# Minibinder design against a Bacillaceae response regulatory domain-containing protein

The target is a response regulatory domain-containing protein from Bacillaceae, possibly a single domain of it.

Target sequence: MDILKIVVADDDASSRILLHHFIRFLPQYKVVGEAISGEEFVRLVLEEKPDIALVDIKMPDLDGMEAVKICKQSLPALQVIFTTGYDEFAVKAFEIAATDYIVKPIERTRLFHALEKARKLIELSRQDHLSIKTKNKRLGIKSHNSILFLPMEDILFVEKESRKTVIHTANERYETTEPLNKMENKLDDYFFKTHRSYIVNLKKIVKIEPAGETYLAHFINSHKVAYISKLKINEVQKKILHIHEFHL

Starting binder: SDEEWFRIMRTGLRLFTVEEMEEIVREQEELVKKSGGPVRRTIEETLAWAKKILAREKELEAQ

Folding the sequences together gives this model.
Amino acid sequence: MDILKIVVADDDASSRILLHHFIRFLPQYKVVGEAISGEEFVRLVLEEKPDIALVDIKMPDLDGMEAVKICKQSLPALQVIFTTGYDEFAVKAFEIAATDYIVKPIERTRLFHALEKARKLIELSRQDHLSIKTKNKRLGIKSHNSILFLPMEDILFVEKESRKTVIHTANERYETTEPLNKMENKLDDYFFKTHRSYIVNLKKIVKIEPAGETYLAHFINSHKVAYISKLKINEVQKKILHIHEFHL
Amino acid sequence: SDEEWFRIMRTGLRLFTVEEMEEIVREQEELVKKSGGPVRRTIEETLAWAKKILAREKELEAQ
Repeated sequence: MDILKIVVADDDASSRILLHHFIRFLPQYKVVGEAISGEEFVRLVLEEKPDIALVDIKMPDLDGMEAVKICKQSLPALQVIFTTGYDEFAVKAFEIAATDYIVKPIERTRLFHALEKARKLIELSRQDHLSIKTKNKRLGIKSHNSILFLPMEDILFVEKESRKTVIHTANERYETTEPLNKMENKLDDYFFKTHRSYIVNLKKIVKIEPAGETYLAHFINSHKVAYISKLKINEVQKKILHIHEFHL
Repeated sequence: SDEEWFRIMRTGLRLFTVEEMEEIVREQEELVKKSGGPVRRTIEETLAWAKKILAREKELEAQ
């Protein structure tokens, strides 16, 4: 069972004491830090990387909503539960994708339900992330008068051919006018620019052989080849080793 | 409601070992010293209930 990490941000000591008290009896959660100001909260969140933040909207230096916006830039999956002494969460509260809002005084059953809502959203997000990561991601390219969505798993390499970019699978080729460097930004991290004219799927290489001043990458069940420059060969070999270590 | 909270707490406490429950009780006793007024009463109420649960779990382990 994974214990979810909580950071508490509230300048009122009584509120922090109650939150610690209520949470301590819930084995799913652990308070890993407290902050009494918005700036301290931002620092603590970036350091501890919690799963959940319990944040007072009203803090002395930096608005709790502003502090959360800063944190979510680095930790977009952070689940945020705001607390407030009054009904101050009006219009501005809707602009932040908060998990829940609790009006003080904090009722212990309400706190539990807010935390359980956060936990369920975290679990759902982790399932979706794993599903996306293990399922075929698709490359969207503009081709002629249409948009093609190609499974990245099927792509062997991408090459620059004159004014066109060509995406190669085992049996097909697809042309686009989108430049090679734009393709590089859209492709996953196991694609690597091996040559000024080639971006290669390192997971699909079965053989690398010398070819004069360059190297040729070969792919399973395909006669297609891609070039690896002399300057890139050592880095390519290191990256292939890391891919096998992570996926084994 | 209070009844719902105590059911939640009882369920949670059963997931701790006796040693973990003892640590929780000691920690909450120190927290009481830092608290006052209604906050202190809230903590004392829950702590008294937790101590009863802990005592019962100790008896069951001794059998």

Every structure and outcome here reflects how a prediction sees the interface, and none is a laboratory measurement.

## Trial 1

The binder takes three mutations: phenylalanine 16 to tyrosine, threonine 42 to isoleucine and glutamate 45 to glutamine. Loop residue Phe16 rests on target Phe25 and Pro27. In helix 3, Thr42 contacts target Leu18 and Phe22, and Glu45 forms a salt bridge with target Arg108.

Predicted binding is stronger, and this design becomes the parent. Tyr16 hydrogen-bonds to the backbone and side chain of target Arg24, Ile42 offers the same hydrophobic neighbors a nonpolar surface, and Gln45 holds Arg108 by a hydrogen bond. The added hydroxyl plausibly helps, though no mutation is isolated.

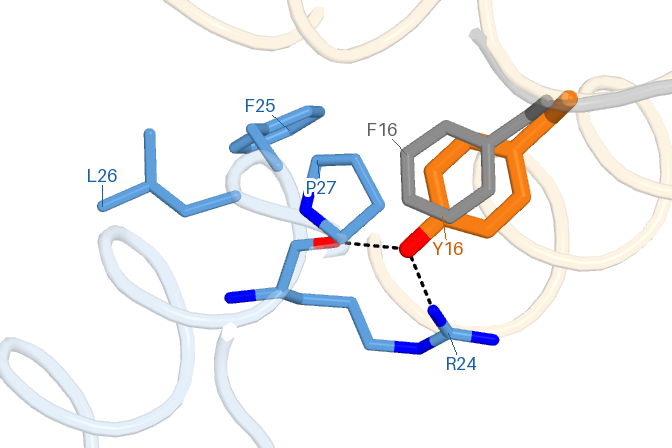
Phenylalanine 16 to tyrosine, with the old side chain gray, the new one orange and target Arg24 through Pro27 blue. Only one of the repeated predictions is pictured each time, with dashes for its possible hydrogen bonds; some don't hold up in repeat predictions, and the text doesn't count them.

## Trial 2

Binder glutamate 4 goes to arginine and alanine 50 to glycine. Glu4, in helix 1, lies against target Thr109 and hydrogen-bonds to His113, while Ala50 grazes target Phe25.

Predicted binding is much weaker, so the parent stays. Arg4 finds no lasting partner, and binder Gln45 and Thr46 lose hydrogen bonds to target Arg108. Reversing the charge may unseat helix 1, and glycine may loosen helix 3.

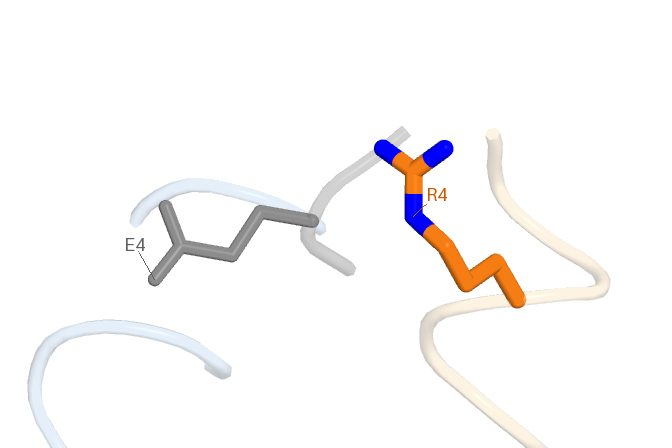
Glutamate 4 to arginine, with the old binder overlaid on the new pose and no target residue near enough to draw.

## Trial 3

In binder helix 1, glycine 12 changes to proline and leucine 15 to lysine. Gly12 just brushes target Phe25 and Pro27, and Leu15 sits on Pro27.

The pair makes predicted binding far weaker and is dropped. Both new residues touch target Pro27, but binder Trp5 leaves target Phe22 and Tyr16 loses a hydrogen bond to target Arg24. Proline may distort the helix, and lysine is a poorer match for a nonpolar ring.

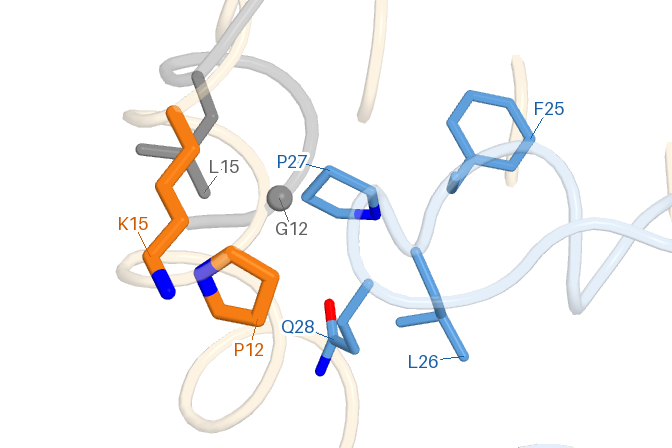
Glycine 12 to proline and leucine 15 to lysine beside target Phe25 through Gln28.

## Trial 4

The binder mutations are glycine 12 to tyrosine and glutamine 28 to threonine. Gly12 offers little contact, whereas Gln28, in helix 2, hydrogen-bonds to target His21 and lies against both His21 and Phe25.

Predicted binding strengthens, and both mutations carry forward. Tyr12 reaches target Leu26, Gln28 and Phe112, while Thr28 only skims His21 and Phe25. The aromatic ring probably fills unused space, outweighing the contacts given up.

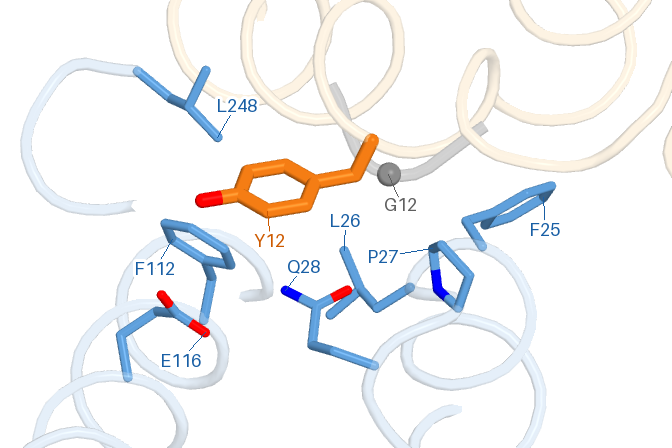
Glycine 12 to tyrosine near target Leu26, Gln28 and Phe112, with the old binder overlaid on the new pose.

## Trial 5

Binder arginine 14 changes to proline. Arg14, late in helix 1, has no consistent contact with the target.

This mutation alone gives stronger predicted binding and joins the parent. Pro14 is also off the interface, so contacts do not explain the gain. It might shape the approach to the loop carrying binder Tyr16.

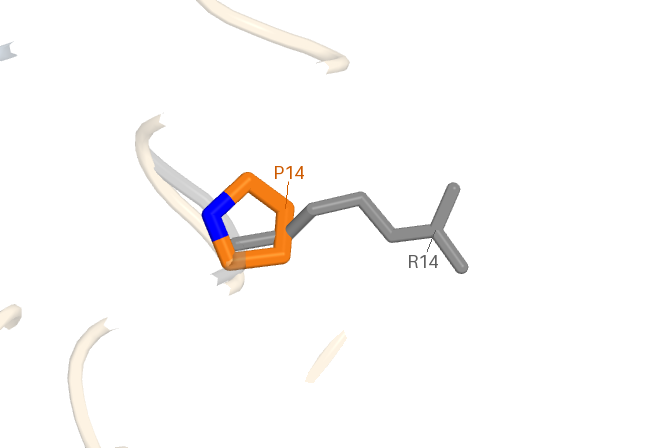
Arginine 14 to proline, with no target residue near enough to draw.

## Trial 6

In binder helix 2, glutamate 27 goes to serine. Glu27 forms a salt bridge with target Arg24.

Predicted binding becomes much weaker, and Glu27 stays. Ser27 still hydrogen-bonds to Arg24, but binder Tyr16 loses its bond to that side chain and Leu31 parts from target His21. The long, charged glutamate likely holds the arginine in place as a short, neutral hydroxyl cannot.

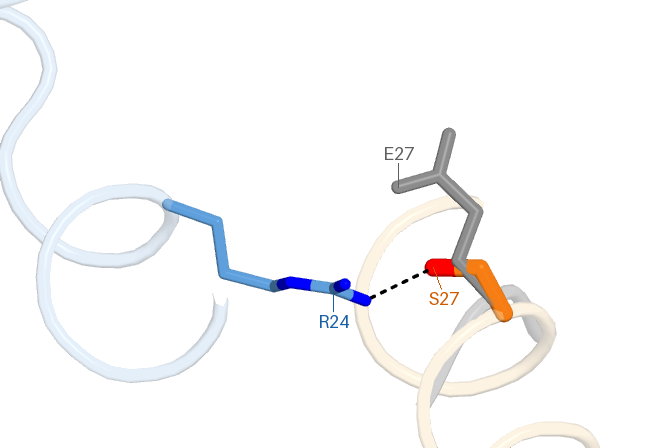
Glutamate 27 to serine next to target Arg24.

## Trial 7

Three binder positions return to their starting residues: tyrosine 12 to glycine, tyrosine 16 to phenylalanine and threonine 28 to glutamine. Tyr12 covers target Leu26, Gln28 and Phe112. Tyr16 bonds to target Arg24 and rests on Phe25 and Pro27, while Thr28 skims His21 and Phe25.

Predicted binding is weaker, leaving the parent in place. Binder Gln28 regains its hydrogen bond to target His21, but Gly12 and Phe16 reach only Pro27. Together, the tyrosines appear to be worth more than that bond.

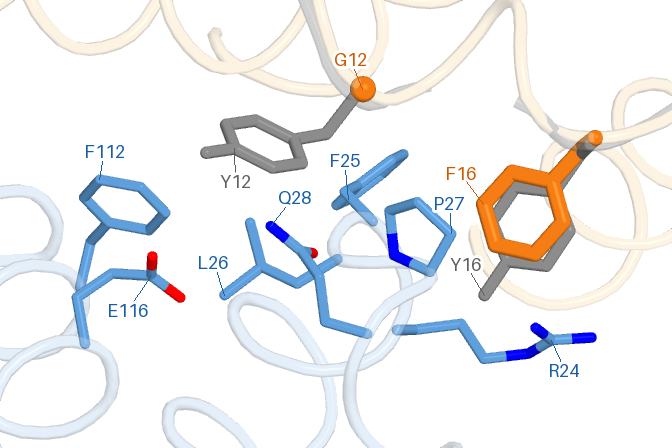
Tyrosine 16 to phenylalanine and tyrosine 12 to glycine, with target Arg24 through Gln28 and Phe112.

## Trial 8

Binder glutamate 4 changes to aspartate, methionine 9 to lysine and isoleucine 42 to leucine. Glu4 meets target Thr109 and His113, Met9 lies on Phe25, and Ile42 contacts Leu18 and Phe22.

Far weaker predicted binding rules the set out. The binder's placement is too uncertain to read new contacts. Putting lysine's charge against target Phe25 is one suspect, but the two conservative changes could also matter.

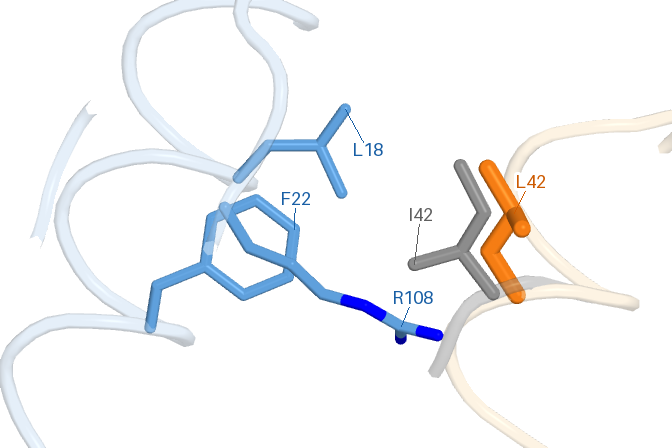
Isoleucine 42 to leucine near target Leu18, Phe22 and Arg108, with the variant overlaid on the parent's pose.

## Trial 9

In binder helix 1, threonine 11 goes to arginine and leucine 13 to glutamine. Thr11 grazes target Leu248, and Leu13 presses against Phe25.

Predicted binding is much weaker, and neither is kept. Arg11 and Gln13 make no lasting target contact, and binder Tyr16 loses a hydrogen bond to target Arg24. The loss of leucine's hydrophobic cover on Phe25 is the likelier cause.

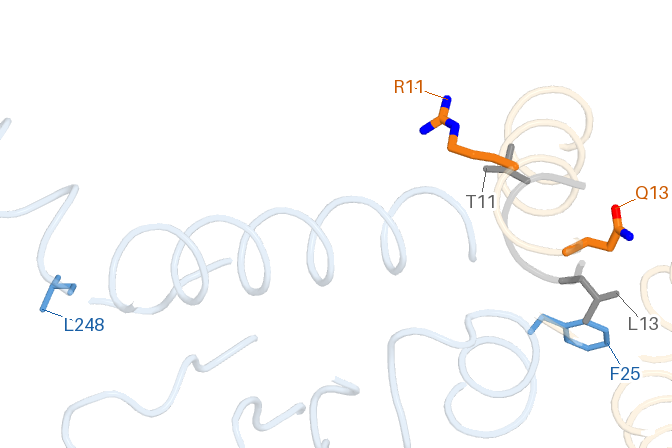
Leucine 13 to glutamine and threonine 11 to arginine, with target Phe25 and Leu248.

## Trial 10

The binder takes tryptophan 5 to lysine, methionine 9 to leucine and isoleucine 43 to histidine. Trp5 lies against target Phe22 and Arg108, Met9 against Phe25, and Ile43 against His21.

The parent stands, as predicted binding is far weaker. No reliable arrangement of the complex emerges. Lysine lacks tryptophan's broad ring and brings positive charge near target Arg108, which could contribute.

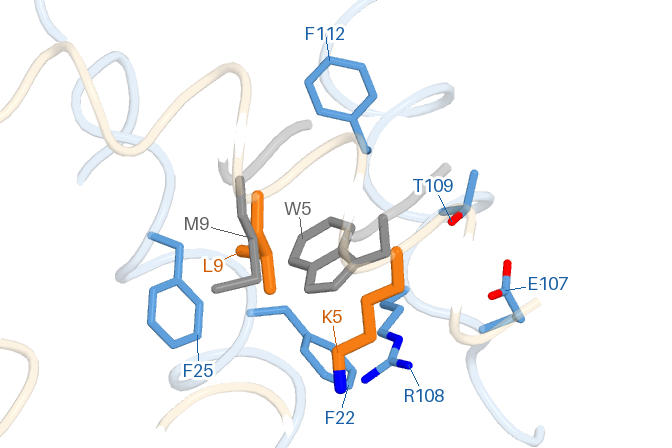
Tryptophan 5 to lysine and methionine 9 to leucine near target Phe22, Phe25 and Arg108, with the variant overlaid on the parent's pose.

## Trial 11

Binder glutamate 23 changes to glutamine, leucine 31 to valine and alanine 50 to methionine. Glu23 brushes target Arg24, Leu31 covers Ile17 and His21, and Ala50 grazes Phe25.

Predicted binding weakens, and the set is discarded. Gln23 has no regular partner, and Val31 retains only slight contact with target Ile17. Met50 meets target Phe25 while binder Tyr16 leaves it, so valine may be too short and methionine may simply displace a neighbor.

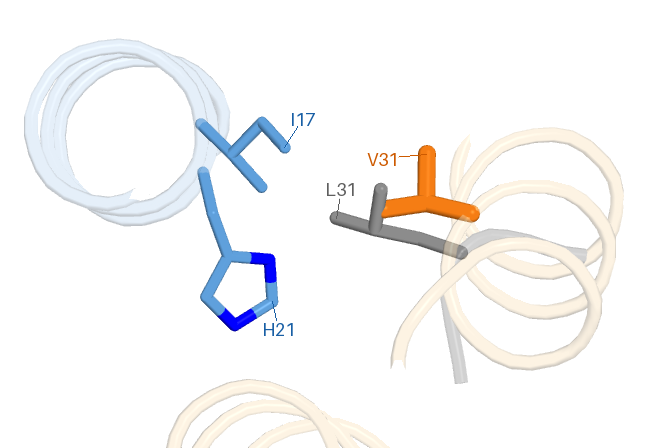
Leucine 31 to valine beside target Ile17 and His21.

## Trial 12

Binder threonine 28 goes to glutamine and threonine 46 to aspartate. Thr28 skims target His21 and Phe25. Thr46, in helix 3, hydrogen-bonds to His21 and contacts Phe25.

Predicted binding is essentially unchanged, so the parent stays. Both new residues hydrogen-bond to target His21 and touch Phe25, and Asp46 adds a salt bridge to Arg108. The richer contacts do not explain the flat result; burying polar groups may offset their benefit.

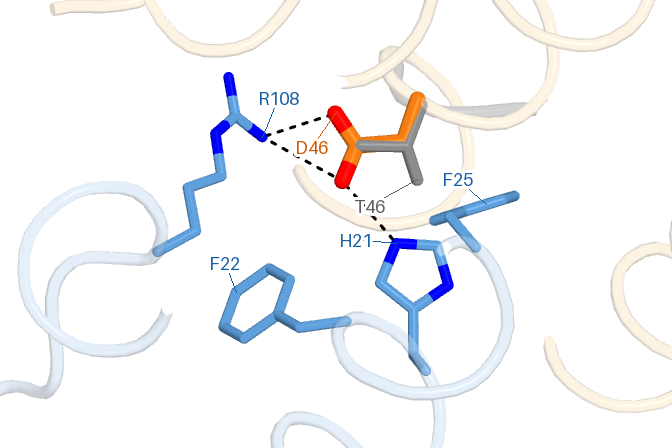
Threonine 46 to aspartate among target His21, Phe22, Phe25 and Arg108, with the old binder overlaid on the new pose.

## Trial 13

The binder mutations are glutamate 4 to glutamine, methionine 9 to leucine and isoleucine 24 to lysine. Glu4 meets target Thr109 and His113, Met9 rests on Phe25, and Ile24 lies against Arg24 and Phe25.

With predicted binding much weaker, none carries forward. Leu9 keeps its contact, but Gln4 loses the bond to target His113. Lys24 makes backbone-mediated hydrogen bonds with target Arg24 yet brings a like charge close to it and leaves Phe25. Repulsion and lost packing probably both count.

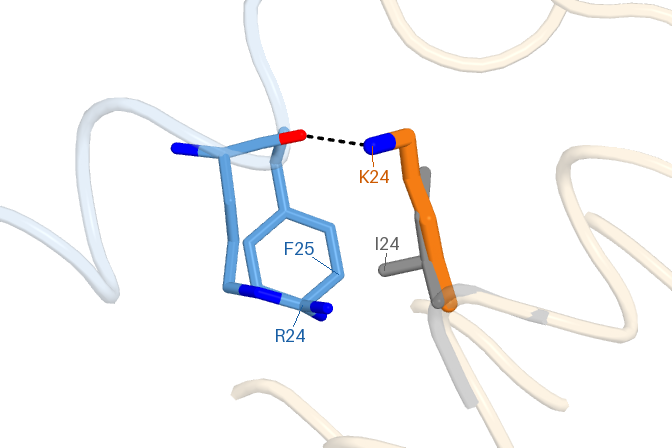
Isoleucine 24 to lysine beside target Arg24 and Phe25.

## Trial 14

Binder methionine 21 changes to isoleucine, serine 35 to threonine and threonine 46 to aspartate. Met21, in helix 2, and loop residue Ser35 make no consistent target contact. Thr46 meets target His21 and Phe25.

Predicted binding is stronger, and this design becomes the parent. Asp46 keeps those partners and forms a salt bridge with target Arg108, Thr35 brushes Ile17, and binder Ile21 stays off the interface. The bridge may help, but it also appears in trial 12 without a gain, so the accompanying residues seem to matter.

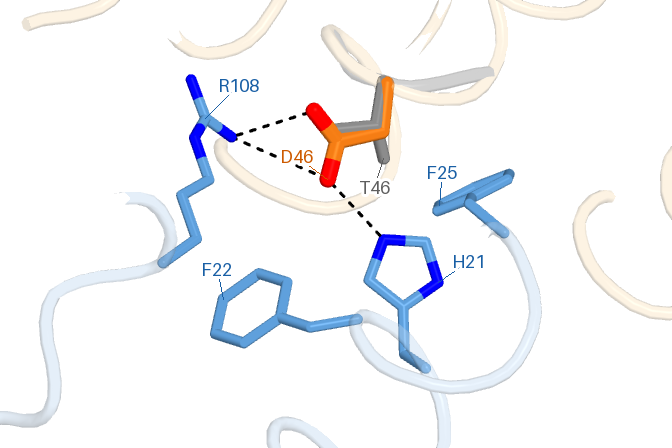
Threonine 46 to aspartate among target His21, Phe22, Phe25 and Arg108.

## Trial 15

Binder leucine 13 goes to asparagine, isoleucine 43 to glutamine and glutamine 45 to methionine. Leu13 lies on target Phe25, Ile43 contacts His21, and Gln45 hydrogen-bonds to Arg108.

Predicted binding is far weaker, and the parent is retained. The complex is too uncertain to assign contacts. Two hydrophobic side chains turn polar and a hydrogen-bonding amide disappears, any of which might be responsible.

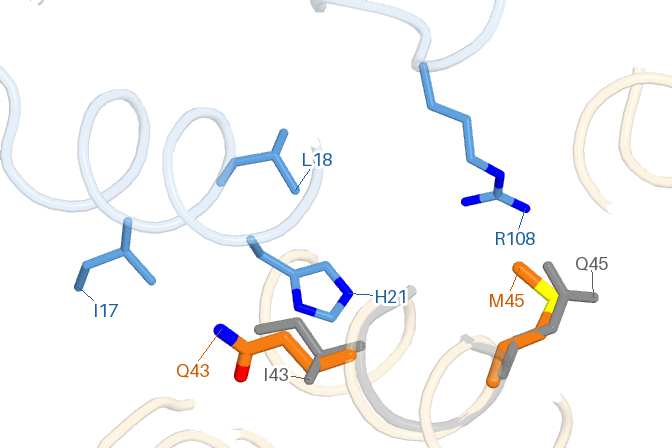
Isoleucine 43 to glutamine and glutamine 45 to methionine near target Ile17, Leu18, His21 and Arg108.

## What the target wants from a binder

The best design comes from trial 14 and also carries the mutations of trials 1, 4 and 5. Its predicted binding is far stronger than the starting binder's, with a confidently modelled interface.

Final binder: SDEEWFRIMRTYLPLYTVEEIEEIVRETEELVKKTGGPVRRIIEQDLAWAKKILAREKELEAQ

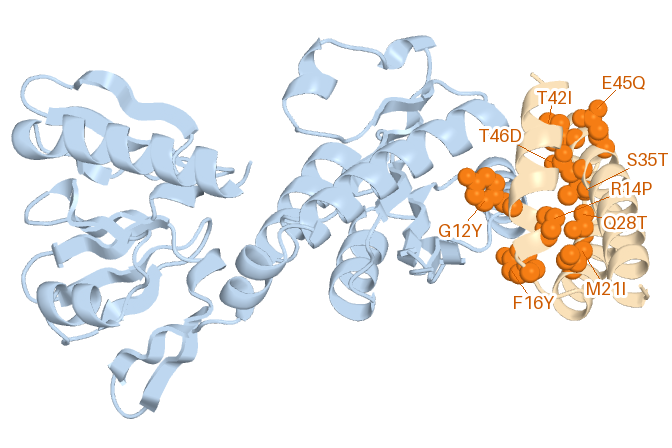
The final complex, with the target pale blue, the binder pale orange and side chains that differ from the start as orange spheres.

The predictions favor hydrophobic cover on the target's Ile17 to Phe25 helix. Binder Met9, Leu13 and Ile24 surround Phe25, Trp5 and Ile42 meet Phe22, and Leu31 and Ile43 lie on His21. Tyrosines at binder positions 12 and 16 extend that cover to the adjoining target loop and Phe112.

They also favor acidic or hydrogen-bonding partners for the target's arginines and histidines. Binder Glu27 and Tyr16 serve Arg24; Asp2, Gln45 and Asp46 serve Arg108; and Glu4 and Asp46 bond to His113 and His21, respectively. Single mutations support only Glu27 and the noncontacting Pro14, so the other preferences rest on combined changes.

The predictions argue against losing the acid at binder position 27, placing positive charge near either target arginine, shortening Leu31, or making the hydrophobic residues around target Phe25 polar. Proline depends on position: it is favored at binder position 14, but accompanies much weaker predicted binding at 12, where tyrosine fares better.